# Designing against the tyrosine face of a DUF3553 domain

## The site and the starting design

The most distinctive residue of this site is a tyrosine on a helix of the target, the DUF3553 domain-containing protein from Leptospirillum. The binder, a small helical protein, lays much of its third helix against that ring. Around it lie a phenylalanine near the end of the target's chain, an exposed strand edge, and a few charged residues.

Target sequence: MIDDPEITTRVFLRFSDRASHRDHPEWGEGKVVHLSTSTLPGGAAYVRILFEDGQERTFNNDLNDDRCAYYMGLVKVIKGPGGILFQR

Starting binder sequence: MTLAERYERRIMALIAKFNASSDKSAVLDEIVAVSREMMEEIPDLREFLALRMILDSFLHFSVPAALAGRKEALQAELEAHRLRVREERRRRQQ

Predicted complex (target, then binder):
């Protein structure tokens, strides 16, 4: 159970979020299926994502880490208020 | 309402306008302008990243290939800004 504000603000993807990889369109869209976030100071954060190609892949999920998937090409799918703002 | 929340509303409204517009190039220019304003006005890295995630999602999923150059230019500006803000934060903490 992660209620620590530092962990909450440094985590890129959360449970049930969707994401796509800029450099791997052949993977299709992914959905977060598992989170592993250490509560220890300096602890690691990882995310496992199931993509439409059927493969699960694990990424660094810590926005404070230069290896975070966000900086390595993963794009979070975000919808705006009032419904559909982005085309697939 | 915080300043970051006001930018989120403005950006979301412009994204909706972009999706509905026949002149997507003009609305993209508006989004670029608001994004540059936001980068100047939002000093907090966490708040900036939250707003950038919205912009990155929009740029990746909604911007057509004909506008790829402007998409890539804004993406590069956003990353350059992140690095500047992160370095400023690091220096203040030394």
């Amino acid at each position: 159970m992660i209620d620590d504000p530092e962990i909450t603000t440094r985590v890129f993807l959360r449970f049930s979020d969707r994401a796509s990889h800029r450099d791997h369109p052949e993977w299709g869209e992914g959905k977060v299926v598992h989170l592993s976030t250490s509560t220890l100071p300096g602890g690691a954060a990882y995310v496992r994502i199931l993509f439409e190609d059927g493969q699960e892949r694990t990424f660094n999920n810590d926005l404070n880490d230069d290896r975070c998937a966000y900086y390595m090409g993963l794009v979070k799918v975000i919808k705006g208020p009032g419904g559909i703002l982005f085309q697939r | 309402m915080t300043l970051a929340e006001r930018y989120e509303r403005r950006i979301m409204a412009l994204i909706a306008k972009f999706n509905a517009s026949s002149d997507k190039s003009a609305v993209l220019d508006e989004i670029v302008a608001v994004s540059r304003e936001m980068m100047e006005e939002i000093p907090d890295l966490r708040e900036f990243l939250a707003l950038r995630m919205i912009l990155d999602s929009f740029l990746h999923f909604s911007v057509p290939a004909a506008l790829a150059g402007r998409k890539e230019a804004l993406q590069a500006e956003l990353e350059a800004h992140r690095l500047r803000v992160r370095e400023e934060r690091r220096r203040r903490q030394q």

The tyrosine is Tyr70. In the starting design, the binder's Arg52 and Asp56 both hydrogen-bonded to it, and Met53 rested on it as well as on the target's Phe12 and Leu63. Further along helix 3, Ser57 reached the strand's backbone, while Phe58 covered the target's Phe86. Helix 1 contributed Met12 and Ile15, and helix 4 contributed Arg82 and Arg86, the latter in a salt bridge with the target's Asp66.

Structures and outcomes alike were computed; nothing here was measured. Each round tested a swap on the working design, meaning the best one so far.

## Helix 3 over Tyr70 and Thr9

The first round was Asp56→Glu, in the middle of helix 3, where the aspartate hydrogen-bonded to the target's Tyr70. The variant scored below the working design, which stayed as it was. The model no longer placed the binder with confidence, so no new contacts can be read. Charge was unchanged, so the extra length of glutamate is the likelier problem.

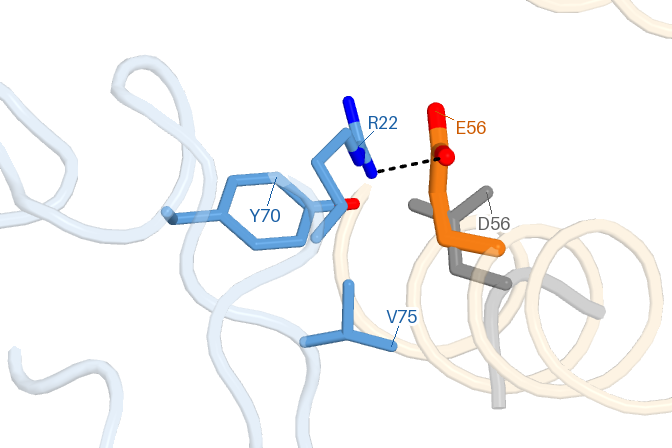
Asp56→Glu beside the target's Arg22, Tyr70 and Val75, with the old side chain in gray, the new one in orange and the target in blue. Dashes in these pictures mark polar contacts in a single prediction; only those that persist from model to model count as bonds in the text.

Next came Arg52→Phe, one turn earlier on the same helix. The arginine both hydrogen-bonded to Tyr70 and lay against its ring. Phenylalanine scored far below, and the swap was dropped. No trustworthy placement emerged; a plausible reason is that phenylalanine can offer the ring a nonpolar surface but no side-chain hydrogen bond.

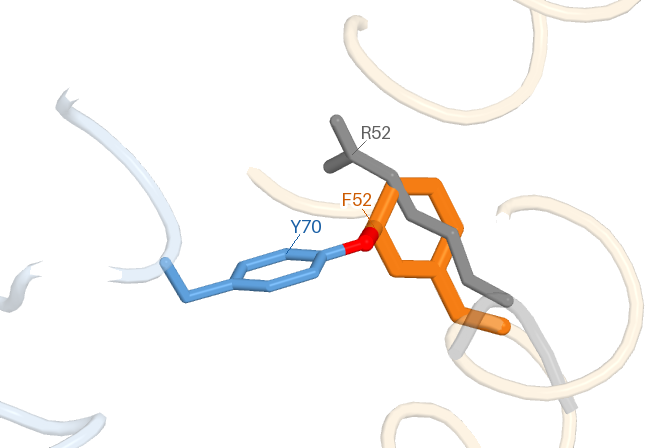
Arg52→Phe at the target's Tyr70.

Arg46→Gln tested the start of the helix 3 contact surface, where the arginine lay against the target's Thr9. It scored level with the working design and was not carried forward. Glutamine still covered Thr9 and added a hydrogen bond to the target's Asn64. That new bond may have offset the loss of arginine's longer, charged side chain.

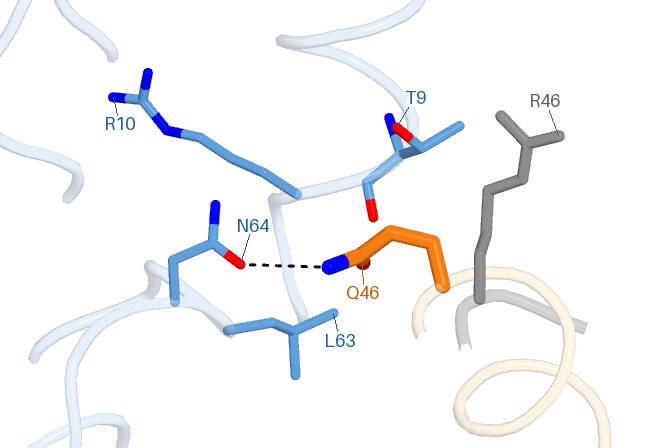
Arg46→Gln near the target's Thr9, Arg10, Leu63 and Asn64.

## Helix 1 and the middle of helix 3

Met12→Leu moved to helix 1, where the methionine touched the target's Gly80. The result was a near tie, so methionine stayed. Leucine shifted the contact to the neighbouring Pro81, while the binder's Phe61 lost its contact with the target's Ser20. Both side chains are nonpolar and similar in size, which fits the small effect.

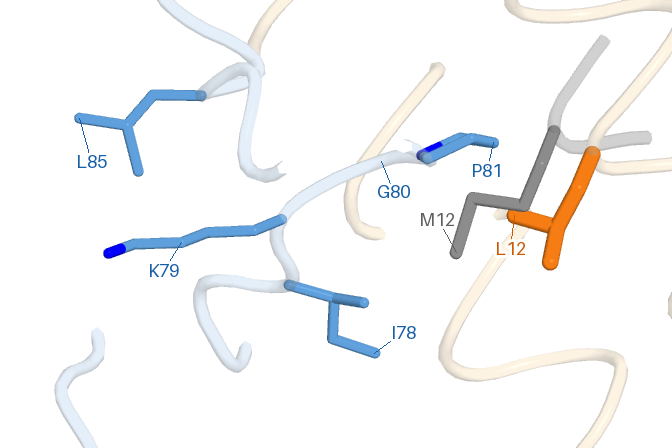
Met12→Leu by the target loop with Ile78, Lys79, Gly80, Pro81 and Leu85.

The following round was Met53→Ser, back on helix 3. The methionine filled the space between the target's Phe12, Leu63 and Tyr70. Serine scored far below and was rejected, with the predicted binding position no longer dependable. Serine is probably too small and too polar to cover this largely nonpolar patch.

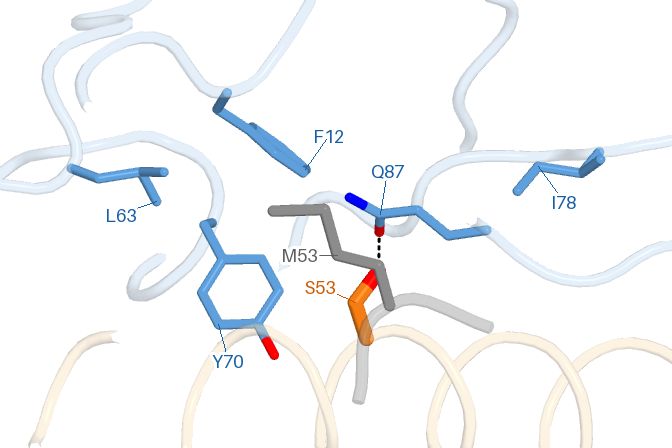
Met53→Ser among the target's Phe12, Leu63, Tyr70, Ile78 and Gln87.

His60→Lys changed a residue near the end of helix 3 that lay over the target's Arg22 and Val75. This variant also fell far below the working design, which was kept. The model gave no reliable arrangement. Lysine brings a positive charge towards Arg22, so repulsion is a reasonable suspicion.

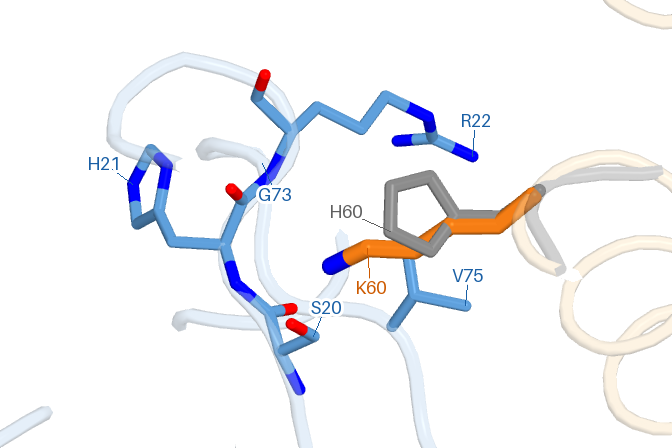
His60→Lys, laid onto the earlier design's pose, near the target's Ser20, His21, Arg22, Gly73 and Val75.

## Phe86, Tyr70 and the helix 4 edge

Asn19→Leu came at the far end of the helix 1 contact region, where the asparagine only grazed the target's Phe86. The variant scored above the working design and replaced it. Leu19 itself made no lasting contact, though the binder's Ala16, a turn earlier, now touched the target's Pro81. That gain is modest, and the contacts do not fully explain the improvement.

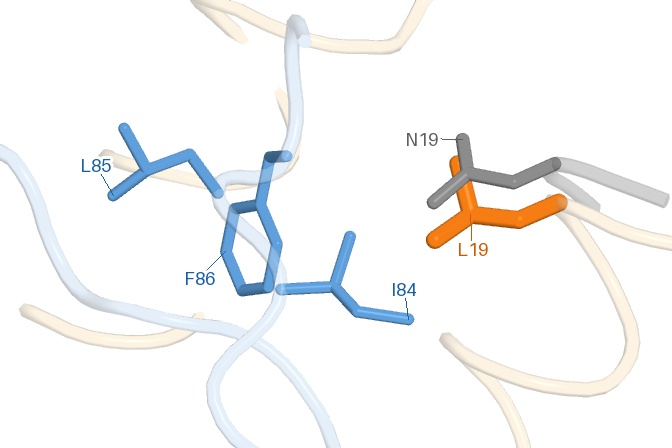
Asn19→Leu near the target's Ile84, Leu85 and Phe86.

With Leu19 in place, Met53→Trp revisited the pocket formed by Phe12, Leu63 and Tyr70, which the methionine still filled. Tryptophan scored far below, so Met53 remained. Once more the placement was unreliable. Tryptophan is nonpolar enough, so its bulk is the likelier fault.

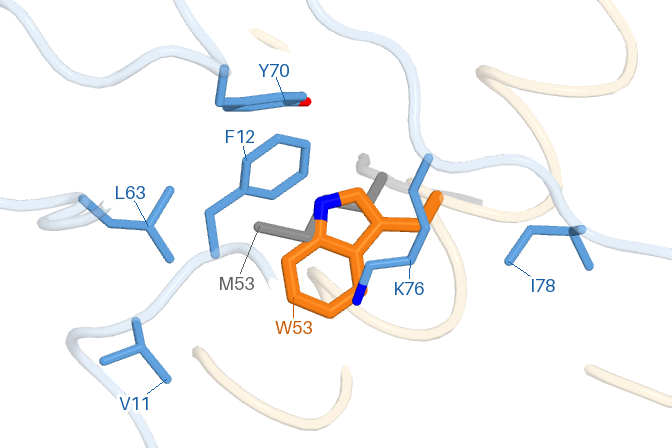
Met53→Trp among the target's Val11, Phe12, Leu63, Tyr70, Lys76 and Ile78.

Arg90→Lys lay near the end of helix 4, where the arginine had no steady contact with the target. The scores were essentially equal, and the arginine was retained. Lysine made no steady contact either. A swap that preserves charge away from the interface would be expected to matter little.

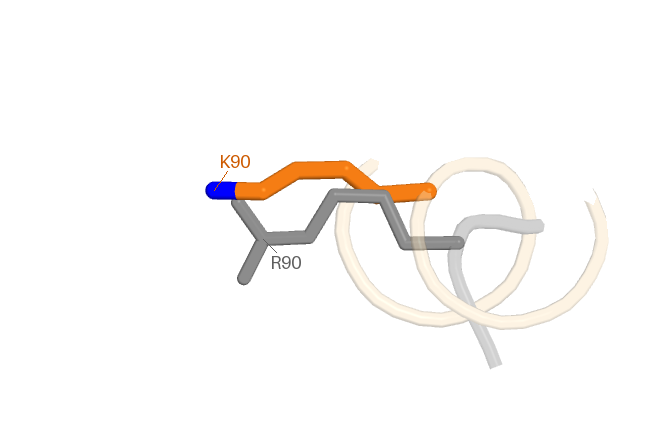
Arg90→Lys on helix 4, with no target residue close enough to be drawn.

Arg82→Tyr sat closer in on helix 4, where the arginine lay against the target's Tyr71. It scored below, and the working design stood. Tyrosine kept the contact and even added a hydrogen bond to Tyr71, yet the binder's Phe61 lost its hold on the target's Phe86. That loss may have contributed, but the local contacts alone would not have suggested a decline.

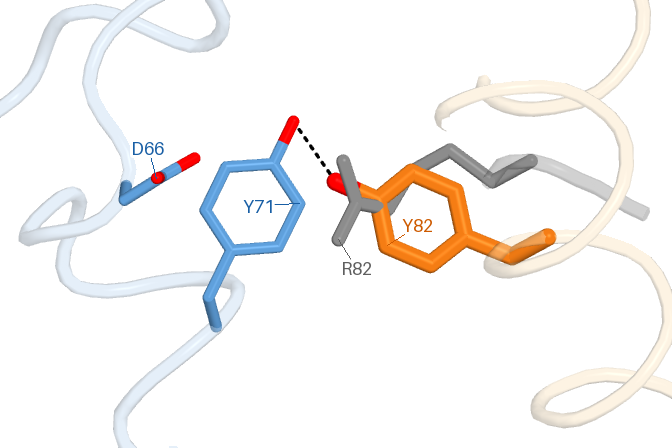
Arg82→Tyr near the target's Asp66 and Tyr71.

## The strand edge and the Phe86 loop

Phe61→Lys altered the end of helix 3, where the phenylalanine covered the target's Ser20, Val77 and Phe86. Lysine scored below and was not adopted. It formed a salt bridge with the target's Glu29 and still touched Phe86, but gave up Ser20 and Val77. Nearby, the binder's Arg46 reached Leu63 and His60 hydrogen-bonded to Ser20. These gains apparently did not repay the lost aromatic surface.

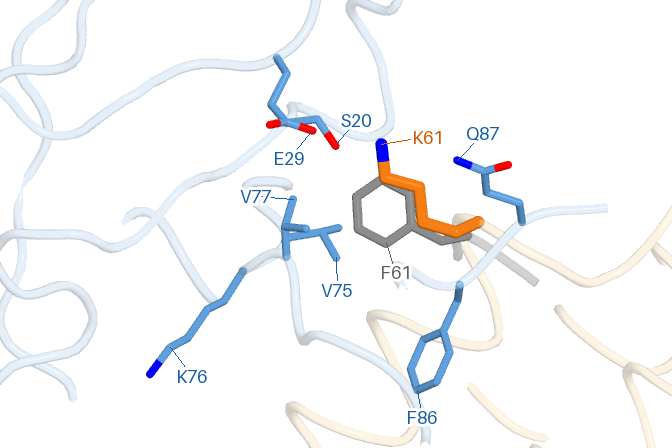
Phe61→Lys near the target's Ser20, Glu29, Val75, Lys76, Val77, Phe86 and Gln87.

Ser57→Asp changed the small residue whose side chain hydrogen-bonded to the backbone of the target's Lys76 and Ile78, while also touching Ile78 and Phe86. The variant scored far below, leaving serine in place. No confident arrangement survived. A larger, negatively charged side chain probably suits this close contact poorly.

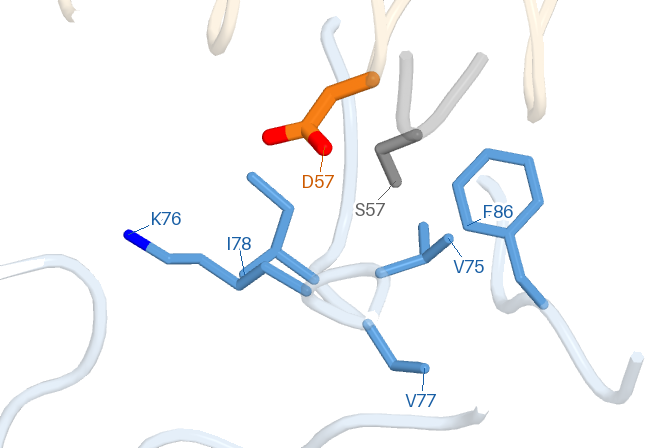
Ser57→Asp by the target's Val75, Lys76, Val77, Ile78 and Phe86.

Met12→Trp returned to helix 1, where the methionine now touched the target's Pro81. Tryptophan scored above the working design and was carried forward. It spread across Ile78, Lys79, Gly80, Pro81 and Phe86, although Ala16 lost its contact with Pro81. The broad aromatic surface is the likely source of the gain.

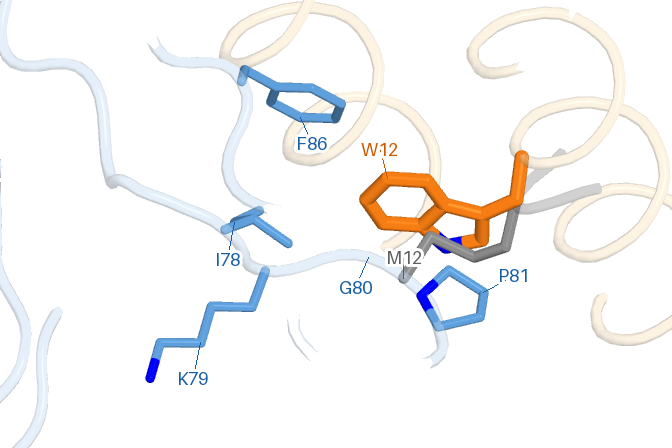
Met12→Trp across the target's Ile78, Lys79, Gly80, Pro81 and Phe86.

Phe58→Glu, on helix 3, replaced an aromatic side chain resting on the target's Phe86. It scored far below, and phenylalanine was kept. The predicted placement lost its certainty. A charged side chain is a poor partner for Phe86's nonpolar ring, which probably explains the drop.

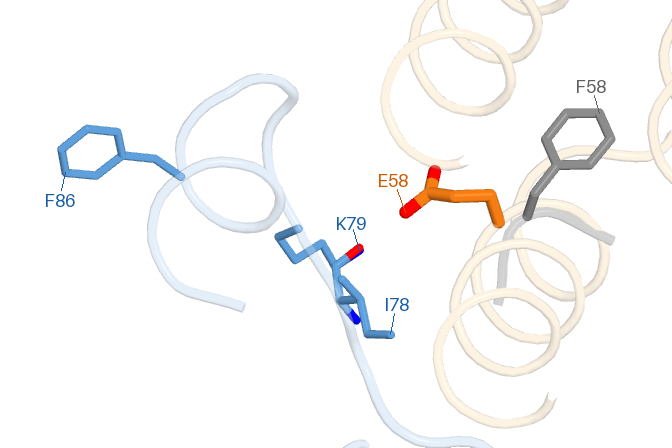
Phe58→Glu near the target's Ile78, Lys79 and Phe86.

Phe58→Tyr then tried a different side chain at the same spot against Phe86. There was little to separate the two designs, and the swap was not carried forward. Tyrosine's contact with Phe86 was weaker, but keeping an aromatic ring may have been enough to hold the score.

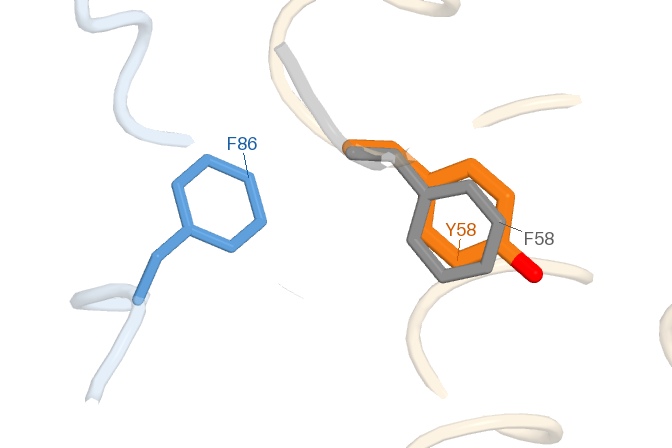
Phe58→Tyr at the target's Phe86.

## Thr9, Ile78 and Arg22

Arg46→Ile went back to the target's Thr9, which the arginine now both covered and hydrogen-bonded. Isoleucine scored below, so the arginine stayed. It still touched Thr9 but could not hydrogen-bond through its side chain, a likely cost. A new contact between the binder's Ser62 and the target's Phe86 did not make up the difference.

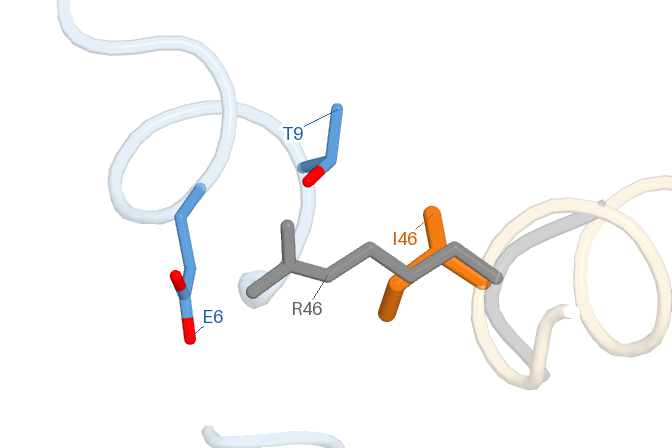
Arg46→Ile near the target's Glu6 and Thr9.

Ile54→Arg changed a helix 3 residue that lay against the target's Ile78. It scored far below and was discarded. The binder settled in a different pose, where Arg54 held no steady contact with the target. Putting a charge in place of a nonpolar side chain at Ile78 probably disfavored the original arrangement.

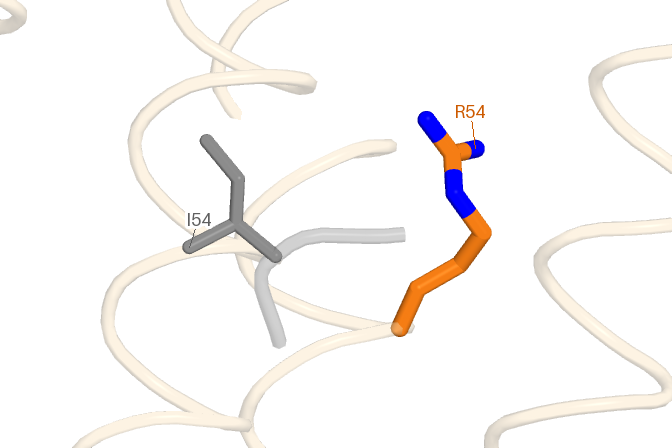
Ile54→Arg, with the old binder laid onto the new pose and no target residue close enough to be drawn.

Ile54→Leu tested another side chain against Ile78. The variant matched the working design without displacing it. Leucine kept the contact with Ile78 and also reached Phe86. The two side chains share size and nonpolar character, so a similar score is unsurprising.

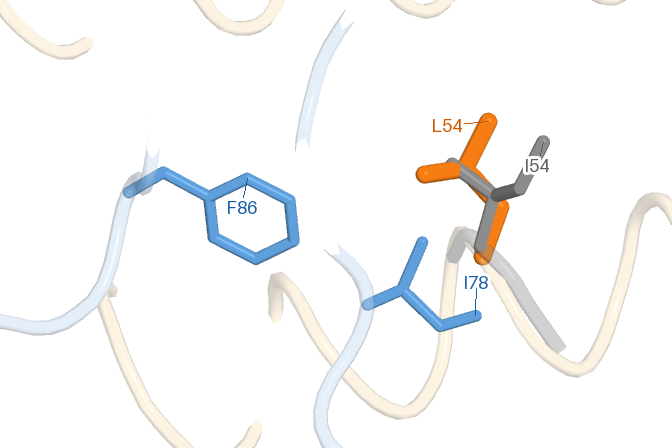
Ile54→Leu near the target's Ile78 and Phe86.

Gln75→Glu moved to helix 4, where the glutamine just brushed the target's Arg22. Glutamate scored above the working design and was adopted. Its own contact stayed slight, but the binder's Asp56 gained a salt bridge with Arg22. Added negative charge near this arginine is a plausible reason for the gain.

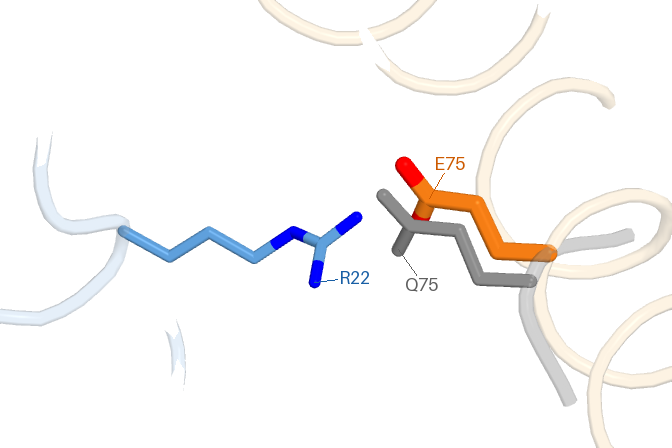
Gln75→Glu near the target's Arg22.

## The final design

The best design carries Asn19→Leu, Met12→Trp and Gln75→Glu. It scored far above the starting design, and its interface is predicted with confidence.

Final binder sequence: MTLAERYERRIWALIAKFLASSDKSAVLDEIVAVSREMMEEIPDLREFLALRMILDSFLHFSVPAALAGRKEALEAELEAHRLRVREERRRRQQ

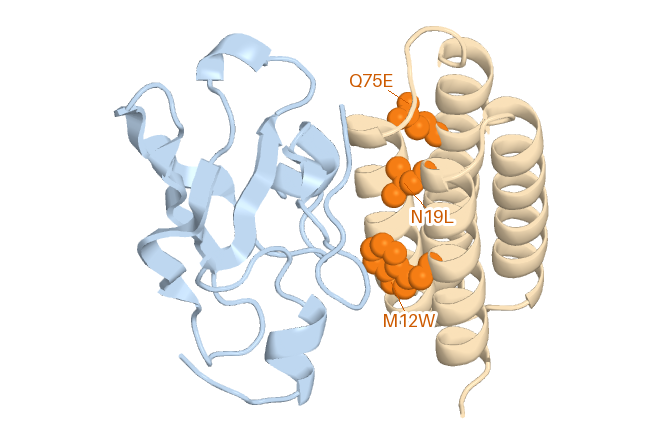
The whole final complex, with the target in pale blue, the binder in pale orange and the side chains that differ from the start as orange spheres.

## What this target wants from a binder

The predictions favor a helix whose side chains are closely matched to Tyr70. Asp56 and Arg52 supply polar contacts there, and neither the longer acid nor the phenylalanine was tolerated. Position 53 wants a nonpolar side chain of about methionine's size: serine and tryptophan both failed badly.

Towards Ile78 and Phe86, position 54 favors isoleucine or leucine over a charge, and position 58 favors an aromatic ring. Position 57 favors a small, neutral serine that can reach the strand's backbone. Phe61 is better left aromatic than changed to lysine, even though lysine found a salt bridge. On helix 1, a broad tryptophan at position 12 is favored for the loop around Pro81, where methionine and leucine were about equal. Leucine at position 19 also helped, for reasons that remain unclear.

Charge matters around Arg22. The predictions favor glutamate at position 75 and disfavor lysine at position 60. At Thr9, arginine or glutamine suits position 46 better than isoleucine. Arg82 is best kept over tyrosine, while Arg90 accepts lysine at no apparent cost. Ile15, Leu49 and Arg86 also touch the target in the final model, with Arg86 paired to Asp66, but they were never varied, so their importance remains open.